The antibody covers a partly acidic surface of a halobacterial helix-turn-helix transcriptional regulator, running from a helix through a short loop onto the neighboring strands.

Target: MNDLTGFQRDLLFVCAGHDHPSGQDIKAHIEEYLGGEVNNGRLYPNLDILVEAGLVEKGTLDQRTNYYELTEEGRRAIRQRWAWERRQHSRASDARSDNTVGSSAD

Starting Fv: VH: QVQLVQSGAELKKPGSSVKVSCKASGYVFTNAGINWVKQAPGQGLEWIGRISALLGLIHYNQDFKDKATLTVDKSTNTAYMELSSLRSEDTAVYYCARSTSGNLADWGQGTLVTVSS VL: DIQMTQSPSTLSASVGDRVTITCKASENDVRNFSWYQQKPGKAPKLLIYGFSNLQTGVPSRFSGSGSGTDFTLTISSLQPDDFATYYCGQSYRLTFTFGQGTKVEVK

Structure prediction before any mutation:
């Protein structure tokens, strides 16, 4: 997860949130999240990077429609990232509470 | 221009090991996987395995998981394959190949490994 | 694991012939499919990826097709440069399998 760009990470989470999404499904979801257009020249190379990293598997339905799905390694990476994010949020809340109490002079 | 340049030919005795290198250039090394392929004399292509250059995740052909060890060095953009306990049937040309979306798009020139008593 | 069986093993043809090479999968769960060309003493070269897409720089006389377990490489009009050995390949769950090869040689 640390070796991914923010965009690649966002794409990985879009793949996790949908059942066998096509590249166009992923495009629509990532555009909604980012609030702007994502061209195919940015989208598809980054999906390919996730495939070659071993986090996403690319398949084809009826020989024409590509779909993407998480590998077992991809699902594990998502779970690990969620756990790490939860820990960071808890630390910030705990530190702010302690700092508020311990730095009453502020 | 994508290039994969492999180390030179090797002459080895049975029971020894060999480490073949594959130096990549012309692309972002971590964007693709490196695959290894065996071609014994007069034979077809046999996939050995692949390594993710980004994460170091490895997938082996089960026939090779006790024979081959795949590694990458991101600082030098180089992939390695080590073959252990060499036998005469390990005599082959070994290729490295860059994969994108599961396709073997770019290939090294091959490395001849000869195992002979 | 999926096995790929090519036919024929060897094919004799003349310049201008339409050449058809087939590749049969042992299971119907092929997720990605590709074709490769190899000339003697040279590394293989990717021709077709994603079942039917031409790799950049590959002449349009090459085409790929197929469904289920049966896949076909077609050369619409054989050229002198096309005498070579052809391999199919499939990938599934980040593994890869080649067919055994088809040699196309001068009749």
């Amino acid at each position: 997860m640390n070796d991914l760009t923010g965009f690649q990470r966002d794409l990985l989470f879009v793949c996790a949130g949908h059942d066998h999404p096509s590249g166009q499904d992923i495009k629509a979801h990532i555009e909604e999240y980012l609030g702007g257009e994502v061209n195919n020249g940015r989208l598809y190379p980054n999906l390919d990077i996730l495939v070659e990293a071993g986090l996403v598997e690319k398949g084809t339905l009826d020989q024409r429609t590509n779909y993407y799905e998480l590998t077992e390694e991809g699902r594990r990476a998502i779970r690990q990232r969620w756990a790490w994010e939860r820990r960071q949020h808890s630390r910030a809340s705990d530190a702010r509470s302690d700092n508020t109490v311990g730095s009453s002079a502020d | 221009q994508v290039q994969l340049v492999q180390s030179g030919a090797e002459l080895k005795k049975p029971g020894s090991s060999v480490k073949v290198s594959c130096k990549a250039s012309g692309y972002v090394f971590t964007n693709a996987g490196i695959n290894w392929v065996k071609q014994a004399p007069g034979q077809g292509l046999e996939w050995i395995g692949r390594i993710s250059a980004l994460l170091g995740l490895i997938h082996y052909n089960q026939d090779f998981k006790d024979k081959a060890t795949l590694t990458v060095d991101k600082s030098t953009n180089t992939a390695y394959m080590e073959l252990s306990s060499l036998r005469s049937e390990d005599t082959a040309v070994y290729y490295c190949a860059r994969s994108t979306s599961g396709n073997l798009a770019d290939w090294g020139q091959g490395t001849l490994v000869t195992v002979s008593s | 694991d999926i096995q790929m069986t090519q036919s024929p093993s060897t094919l004799s043809a003349s310049v201008g012939d339409r050449v058809t090479i087939t590749c049969k999968a042992s299971e119907n769960d092929v997720r990605n499919f590709s074709w490769y060309q190899q000339k003697p003493g040279k590394a293989p070269k990717l021709l077709i990826y994603g079942f039917s897409n031409l790799q950049t720089g590959v002449p349009s006389r090459f085409s790929g097709s197929g469904s289920g377990t049966d896949f076909t490489l077609t050369i619409s009009s054989l050229q002198p440069d096309d005498f070579a050995t052809y391999y199919c390949g499939q990938s599934y769950r980040l593994t890869f399998t080649f067919g055994q090869g088809t040699k196309v040689e001068v009749k």

Nothing here has been assayed: the structures and all effects on binding are model predictions. H: and L: mark the antibody's heavy and light chains, numbered sequentially, and unprefixed residues belong to the target.

At the outset, the heavy chain hydrogen-bonds to D48 and E52 on the helix and lays CDR-H2 over A53, G54 and L55. The light chain reaches the strands around E57 and T60.

The first step, H:A32S/L:N32M, is favored by the calculation and becomes the running best. In CDR-L1, L:N32 had no stable partner, whereas methionine lies against K58 and G59, and L:L94 gains contact with T71. H:32 only grazes E52 either way. The new packing is a plausible explanation, though the mutations are not tested separately.

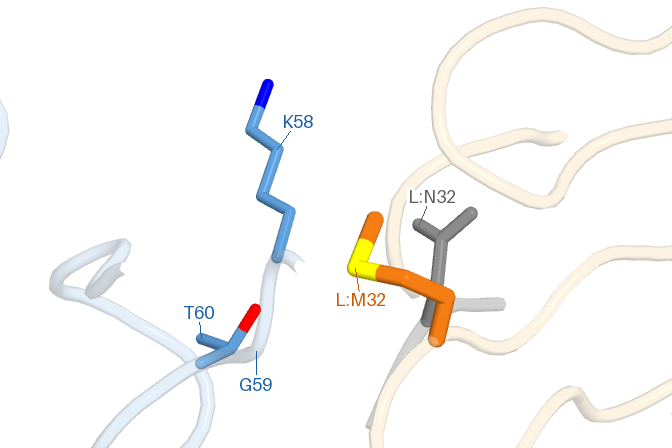
L:N32M beside K58, G59 and T60, with the old side chain gray, the new one orange and target residues blue. Each close-up shows one of several predicted models, with close polar atoms joined by dashes; the text follows the consensus of the predictions, so the two can differ.

H:G33A/H:L55D/L:M32D is predicted to be strongly deleterious, and the complex can no longer be modelled reliably. H:G33 had a backbone hydrogen bond to E52, H:L55 rested against D3, A53 and L55, and L:M32 covered the strand. Trading hydrophobic side chains for carboxylates near an acidic surface may be the problem.

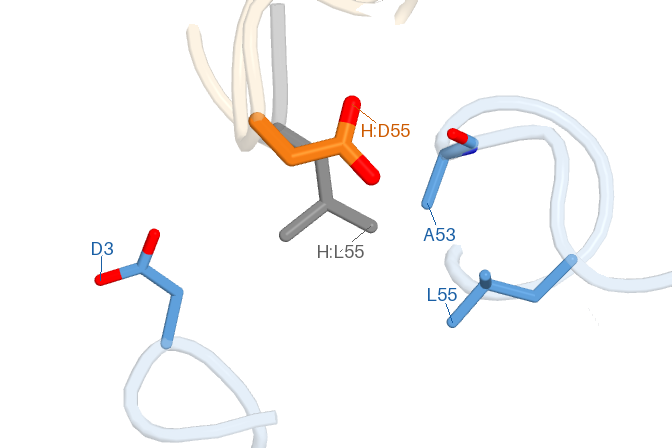
H:L55D near D3, A53 and L55, with the variant laid onto the earlier design's pose.

H:G33A alone is predicted to be beneficial and is carried forward, pointing to one or both aspartates as the previous step's liability. The backbone bond to E52 persists, while H:L57 loses contact with G54. The contacts do not explain the gain, but alanine may steady CDR-H1 by restricting its backbone.

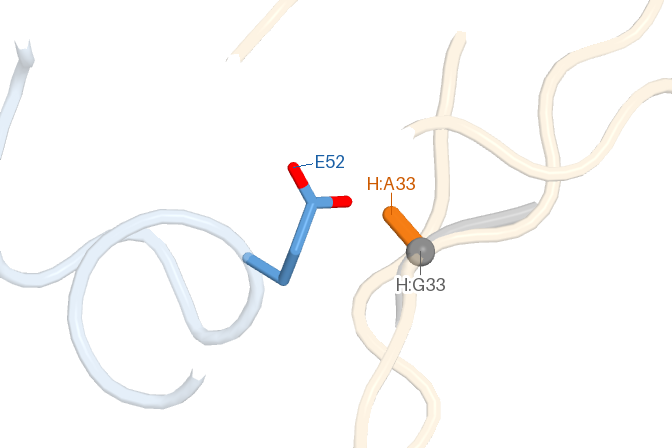
H:G33A next to E52.

The calculation strongly disfavors H:N31A/H:S101Y, which has no dependable binding geometry. H:N31 lay against I49, and H:S101 in CDR-H3 bonded to D48 and, through its backbone, to E52. Alanine shortens one side chain, while tyrosine may be too large to replace the other.

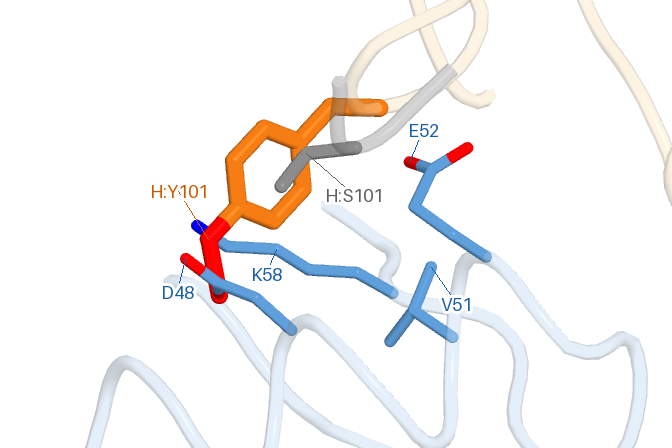
H:S101Y among D48, V51, E52 and K58.

L:R93K, in CDR-L3, is predicted to be neutral, so arginine stays. Both residues bond to E57 through their backbone, which presumably makes the swap easy to accommodate.

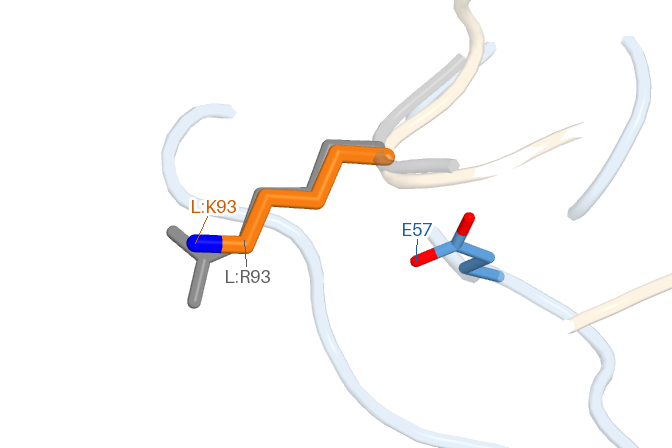
L:R93K beside E57.

H:L55F/H:S99K/L:F51L is heavily disfavored by the calculation and leaves the antibody's placement uncertain. It alters the H:L55 packing, removes the H:S99 hydroxyl that bonded to E52, and shrinks the CDR-L2 side chain lying on T60. Lysine complements glutamate in charge but may be too long here, although no single mutation can be blamed.

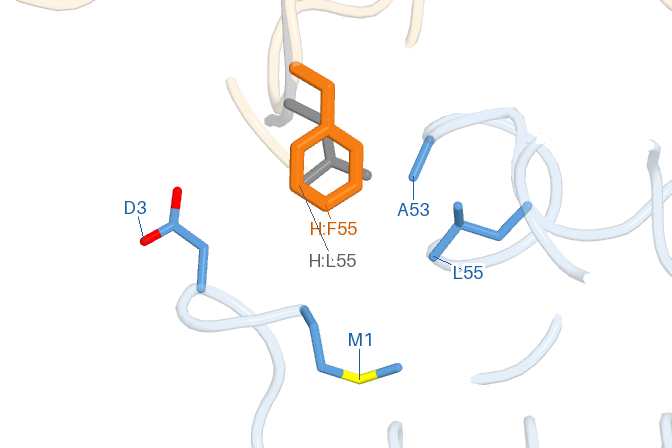
H:L55F with M1, D3, A53 and L55.

For H:S99Y/H:S101E/L:R93K the prediction is also strongly deleterious, again without a trustworthy complex. Since L:R93K was neutral alone, suspicion falls on the loss of the serines bonding to D48 and E52. Tyrosine adds bulk, and glutamate would bring a negative charge toward those carboxylates.

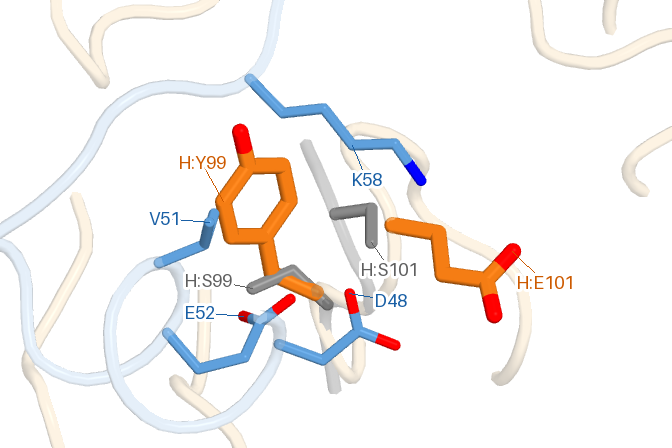
H:S101E and H:S99Y near D48, V51, E52 and K58.

The next step, H:T100G/L:L94R, is disfavored by the calculation. Arginine keeps the leucine's contacts with G54 and T71 and adds a salt bridge to E57, while H:100 remains marginal to E52. However, the hydrogen bond from H:H59 to E73 disappears. That loss, or extra CDR-H3 flexibility from glycine, may outweigh the ion pair.

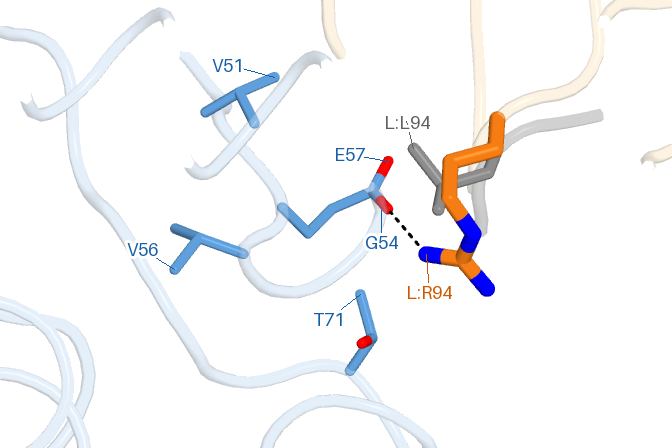
L:L94R among V51, G54, V56, E57 and T71.

H:N31M is predicted to be strongly deleterious. Methionine touches I49 just as asparagine did, and L:L94 even gains a backbone bond to E57, so the contacts do not account for the penalty.

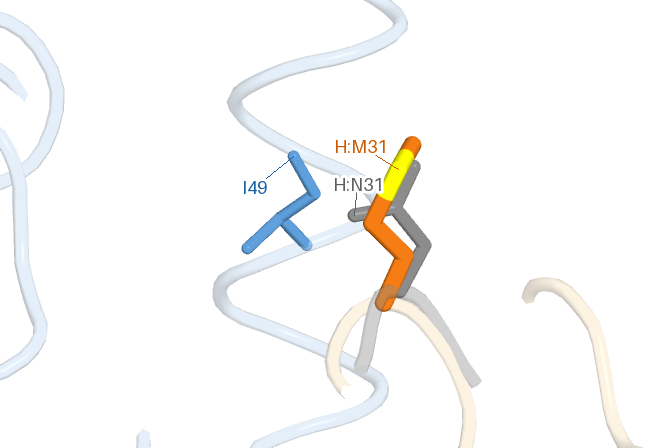
H:N31M against I49.

H:N31L is likewise strongly disfavored, this time with no reliable docking. A hydrophobic partner for I49 would seem reasonable, yet both leucine and methionine fare badly. This CDR-H1 site may need asparagine's polarity or its backbone preferences.

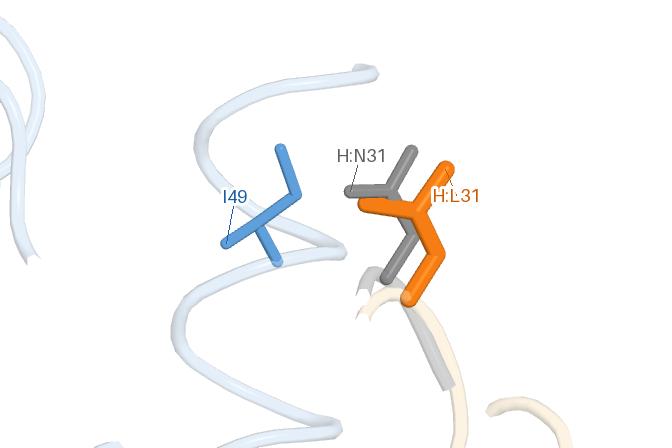
H:N31L against I49.

With H:S99R/L:R93T, the calculation predicts a large deleterious effect. Arginine replaces the serine's hydrogen bond to E52 with packing and a salt bridge, and threonine preserves the backbone bond to E57. But H:A33 loses its bond to E52, L:M32 leaves K58, and L:S67 leaves Q63. The bulkier H:99 may be displacing the surrounding interface.

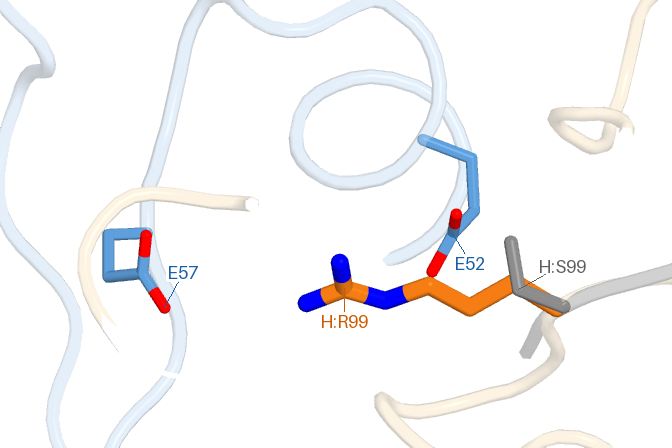
H:S99R with E52 and E57.

H:L54R, in CDR-H2, is predicted to be deleterious. Arginine retains the leucine's contacts with D3 and A53, adding a salt bridge to D3 and a hydrogen bond to its backbone. The H:H59 bond to E73 is again lost, and a probably exposed ion pair may repay little of that cost.

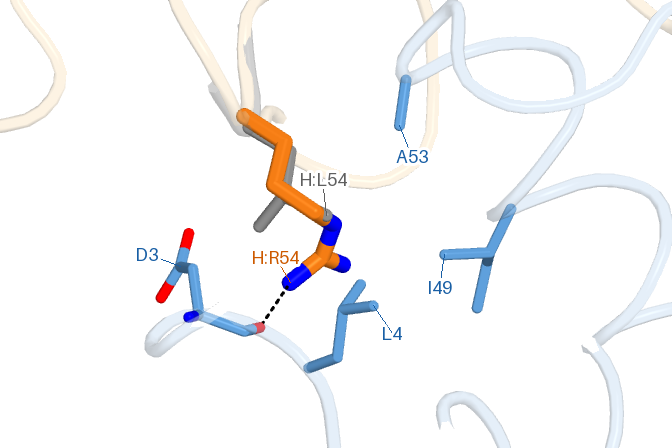
H:L54R near D3, L4, I49 and A53.

The calculation strongly disfavors H:R50S/H:L55F/L:L94R. Serine gives up the bond that H:R50 made to the E52 backbone and finds no lasting replacement. Phenylalanine keeps A53 and L55 but exchanges D3 for L4, while L:R94 bonds to the V51 backbone instead of covering G54 and T71. The H:H59 bond to E73 also goes, so several losses could contribute.

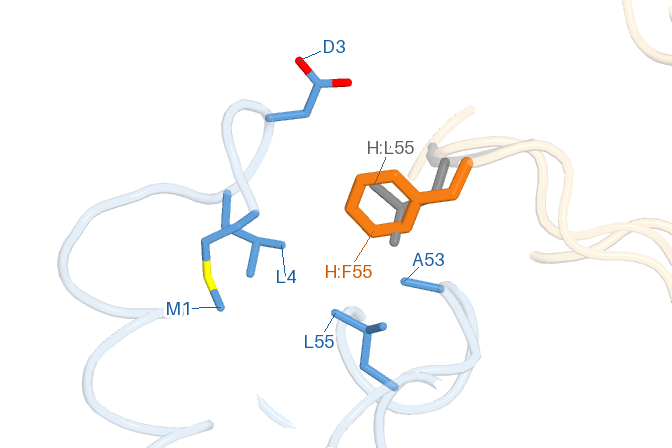
H:L55F among M1, D3, L4, A53 and L55.

H:S32A/H:L55N/H:L57I is predicted to be deleterious. Asparagine trades the leucine's packing for a hydrogen bond to the A53 backbone, isoleucine keeps the E73 contact, and H:32 stays peripheral. Meanwhile H:S52 loses its own bond to A53, and H:A33 its bond to E52. The new bond thus seems to come at the expense of existing ones.

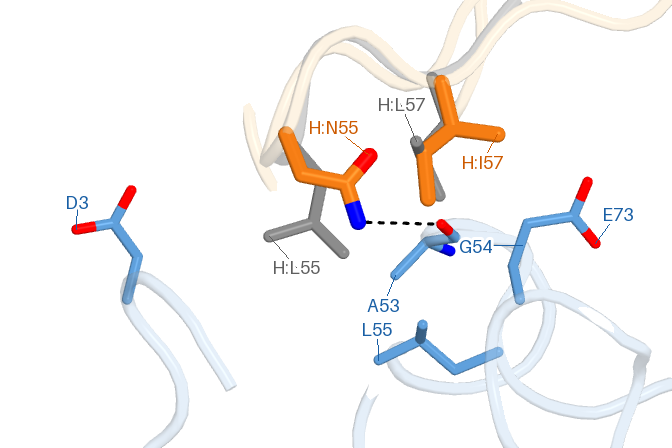
H:L55N and H:L57I beside D3, A53, G54, L55 and E73.

H:L57M/H:S101R is disfavored by a wide margin in the calculation. Methionine adds G54 to the E73 contact, and arginine turns the hydrogen bond with D48 into a salt bridge while keeping the backbone bond to E52. These contacts do not explain the result, though every variant with a larger H:101 has fared badly.

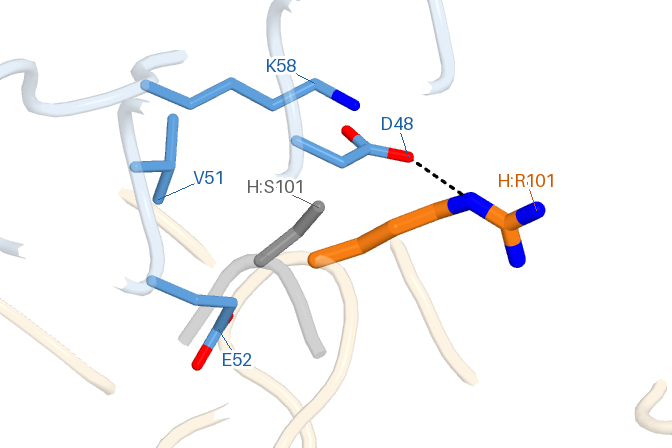
H:S101R near D48, V51, E52 and K58.

The predicted effect of L:F51T/L:Y92Q is neutral, and the running best stands. Threonine abandons the phenylalanine's contact with T60, L:S67 comes off Q63, and L:92 only brushes E57 before and after. This edge of the interface appears to contribute little.

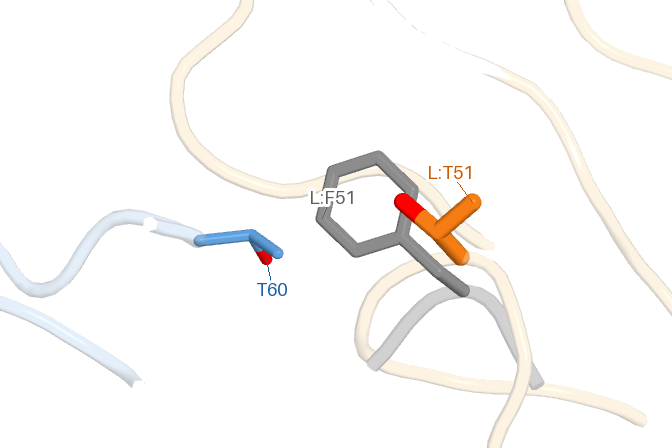
L:F51T beside T60.

H:S52A/H:L55N/L:F51A is favored by the calculation and becomes the running best. H:A52 still lies against A53 but has no hydroxyl, and H:N55, giving up the leucine's packing, now supplies the bond to the A53 backbone. H:L57 regains G54. L:A51 leaves T60, and the contacts of H:K74 with D3 and L:S67 with Q63 are lost. Asparagine may work better here than it did beside H:S52 because it no longer competes with serine for A53, but the other mutations also differ between the two steps.

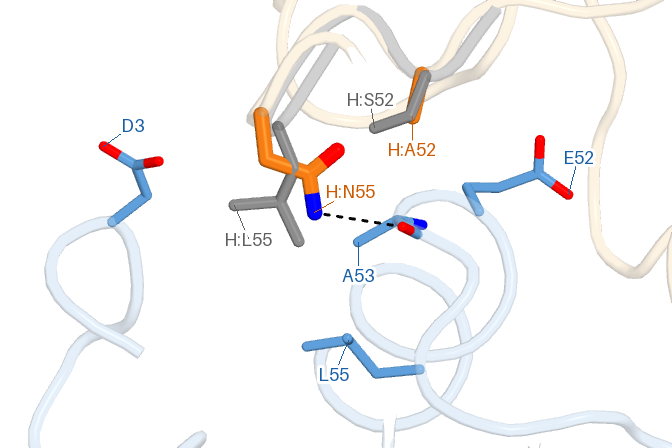
H:L55N and H:S52A with D3, E52, A53 and L55.

This design is the best overall, with a confidently modelled interface, and the calculation strongly favors it over the start. It carries H:A32S/H:G33A/H:S52A/H:L55N and L:N32M/L:F51A.

Final Fv: VH: QVQLVQSGAELKKPGSSVKVSCKASGYVFTNSAINWVKQAPGQGLEWIGRIAALNGLIHYNQDFKDKATLTVDKSTNTAYMELSSLRSEDTAVYYCARSTSGNLADWGQGTLVTVSS VL: DIQMTQSPSTLSASVGDRVTITCKASENDVRMFSWYQQKPGKAPKLLIYGASNLQTGVPSRFSGSGSGTDFTLTISSLQPDDFATYYCGQSYRLTFTFGQGTKVEVK

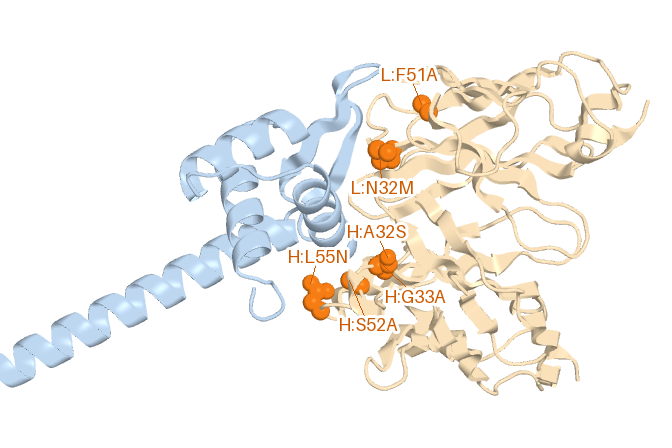
The final complex, with the target pale blue, the binder pale orange and side chains that differ from the start as orange spheres.

The predictions favor a binder centered on D48, E52 and A53. That means small serines at H:99 and H:101, backbone bonds to E52 from H:A33, H:S101 and H:G102, and H:R50 reaching the E52 backbone. Asparagine is preferred at H:31 beside I49. Around A53, the best model combines compact nonpolar residues at H:52 and H:54 with a hydrogen-bonding asparagine at H:55, while H:H59 holds E73.

On the strands, the favored design places methionine over K58 and G59 and leucine against G54 and T71. L:R31 pairs with E57 and E69 and bonds to T60 and Y67. L:93 can be arginine or lysine, and L:51 needs no aromatic ring.

The predictions argue against enlarging the CDR-H3 serines, making H:31 hydrophobic, or adding carboxylates at the interface, although the serine and carboxylate evidence comes from combined mutations. Nor does the target's acidity justify extra arginines: every step that introduced one was disfavored, even when it formed a salt bridge.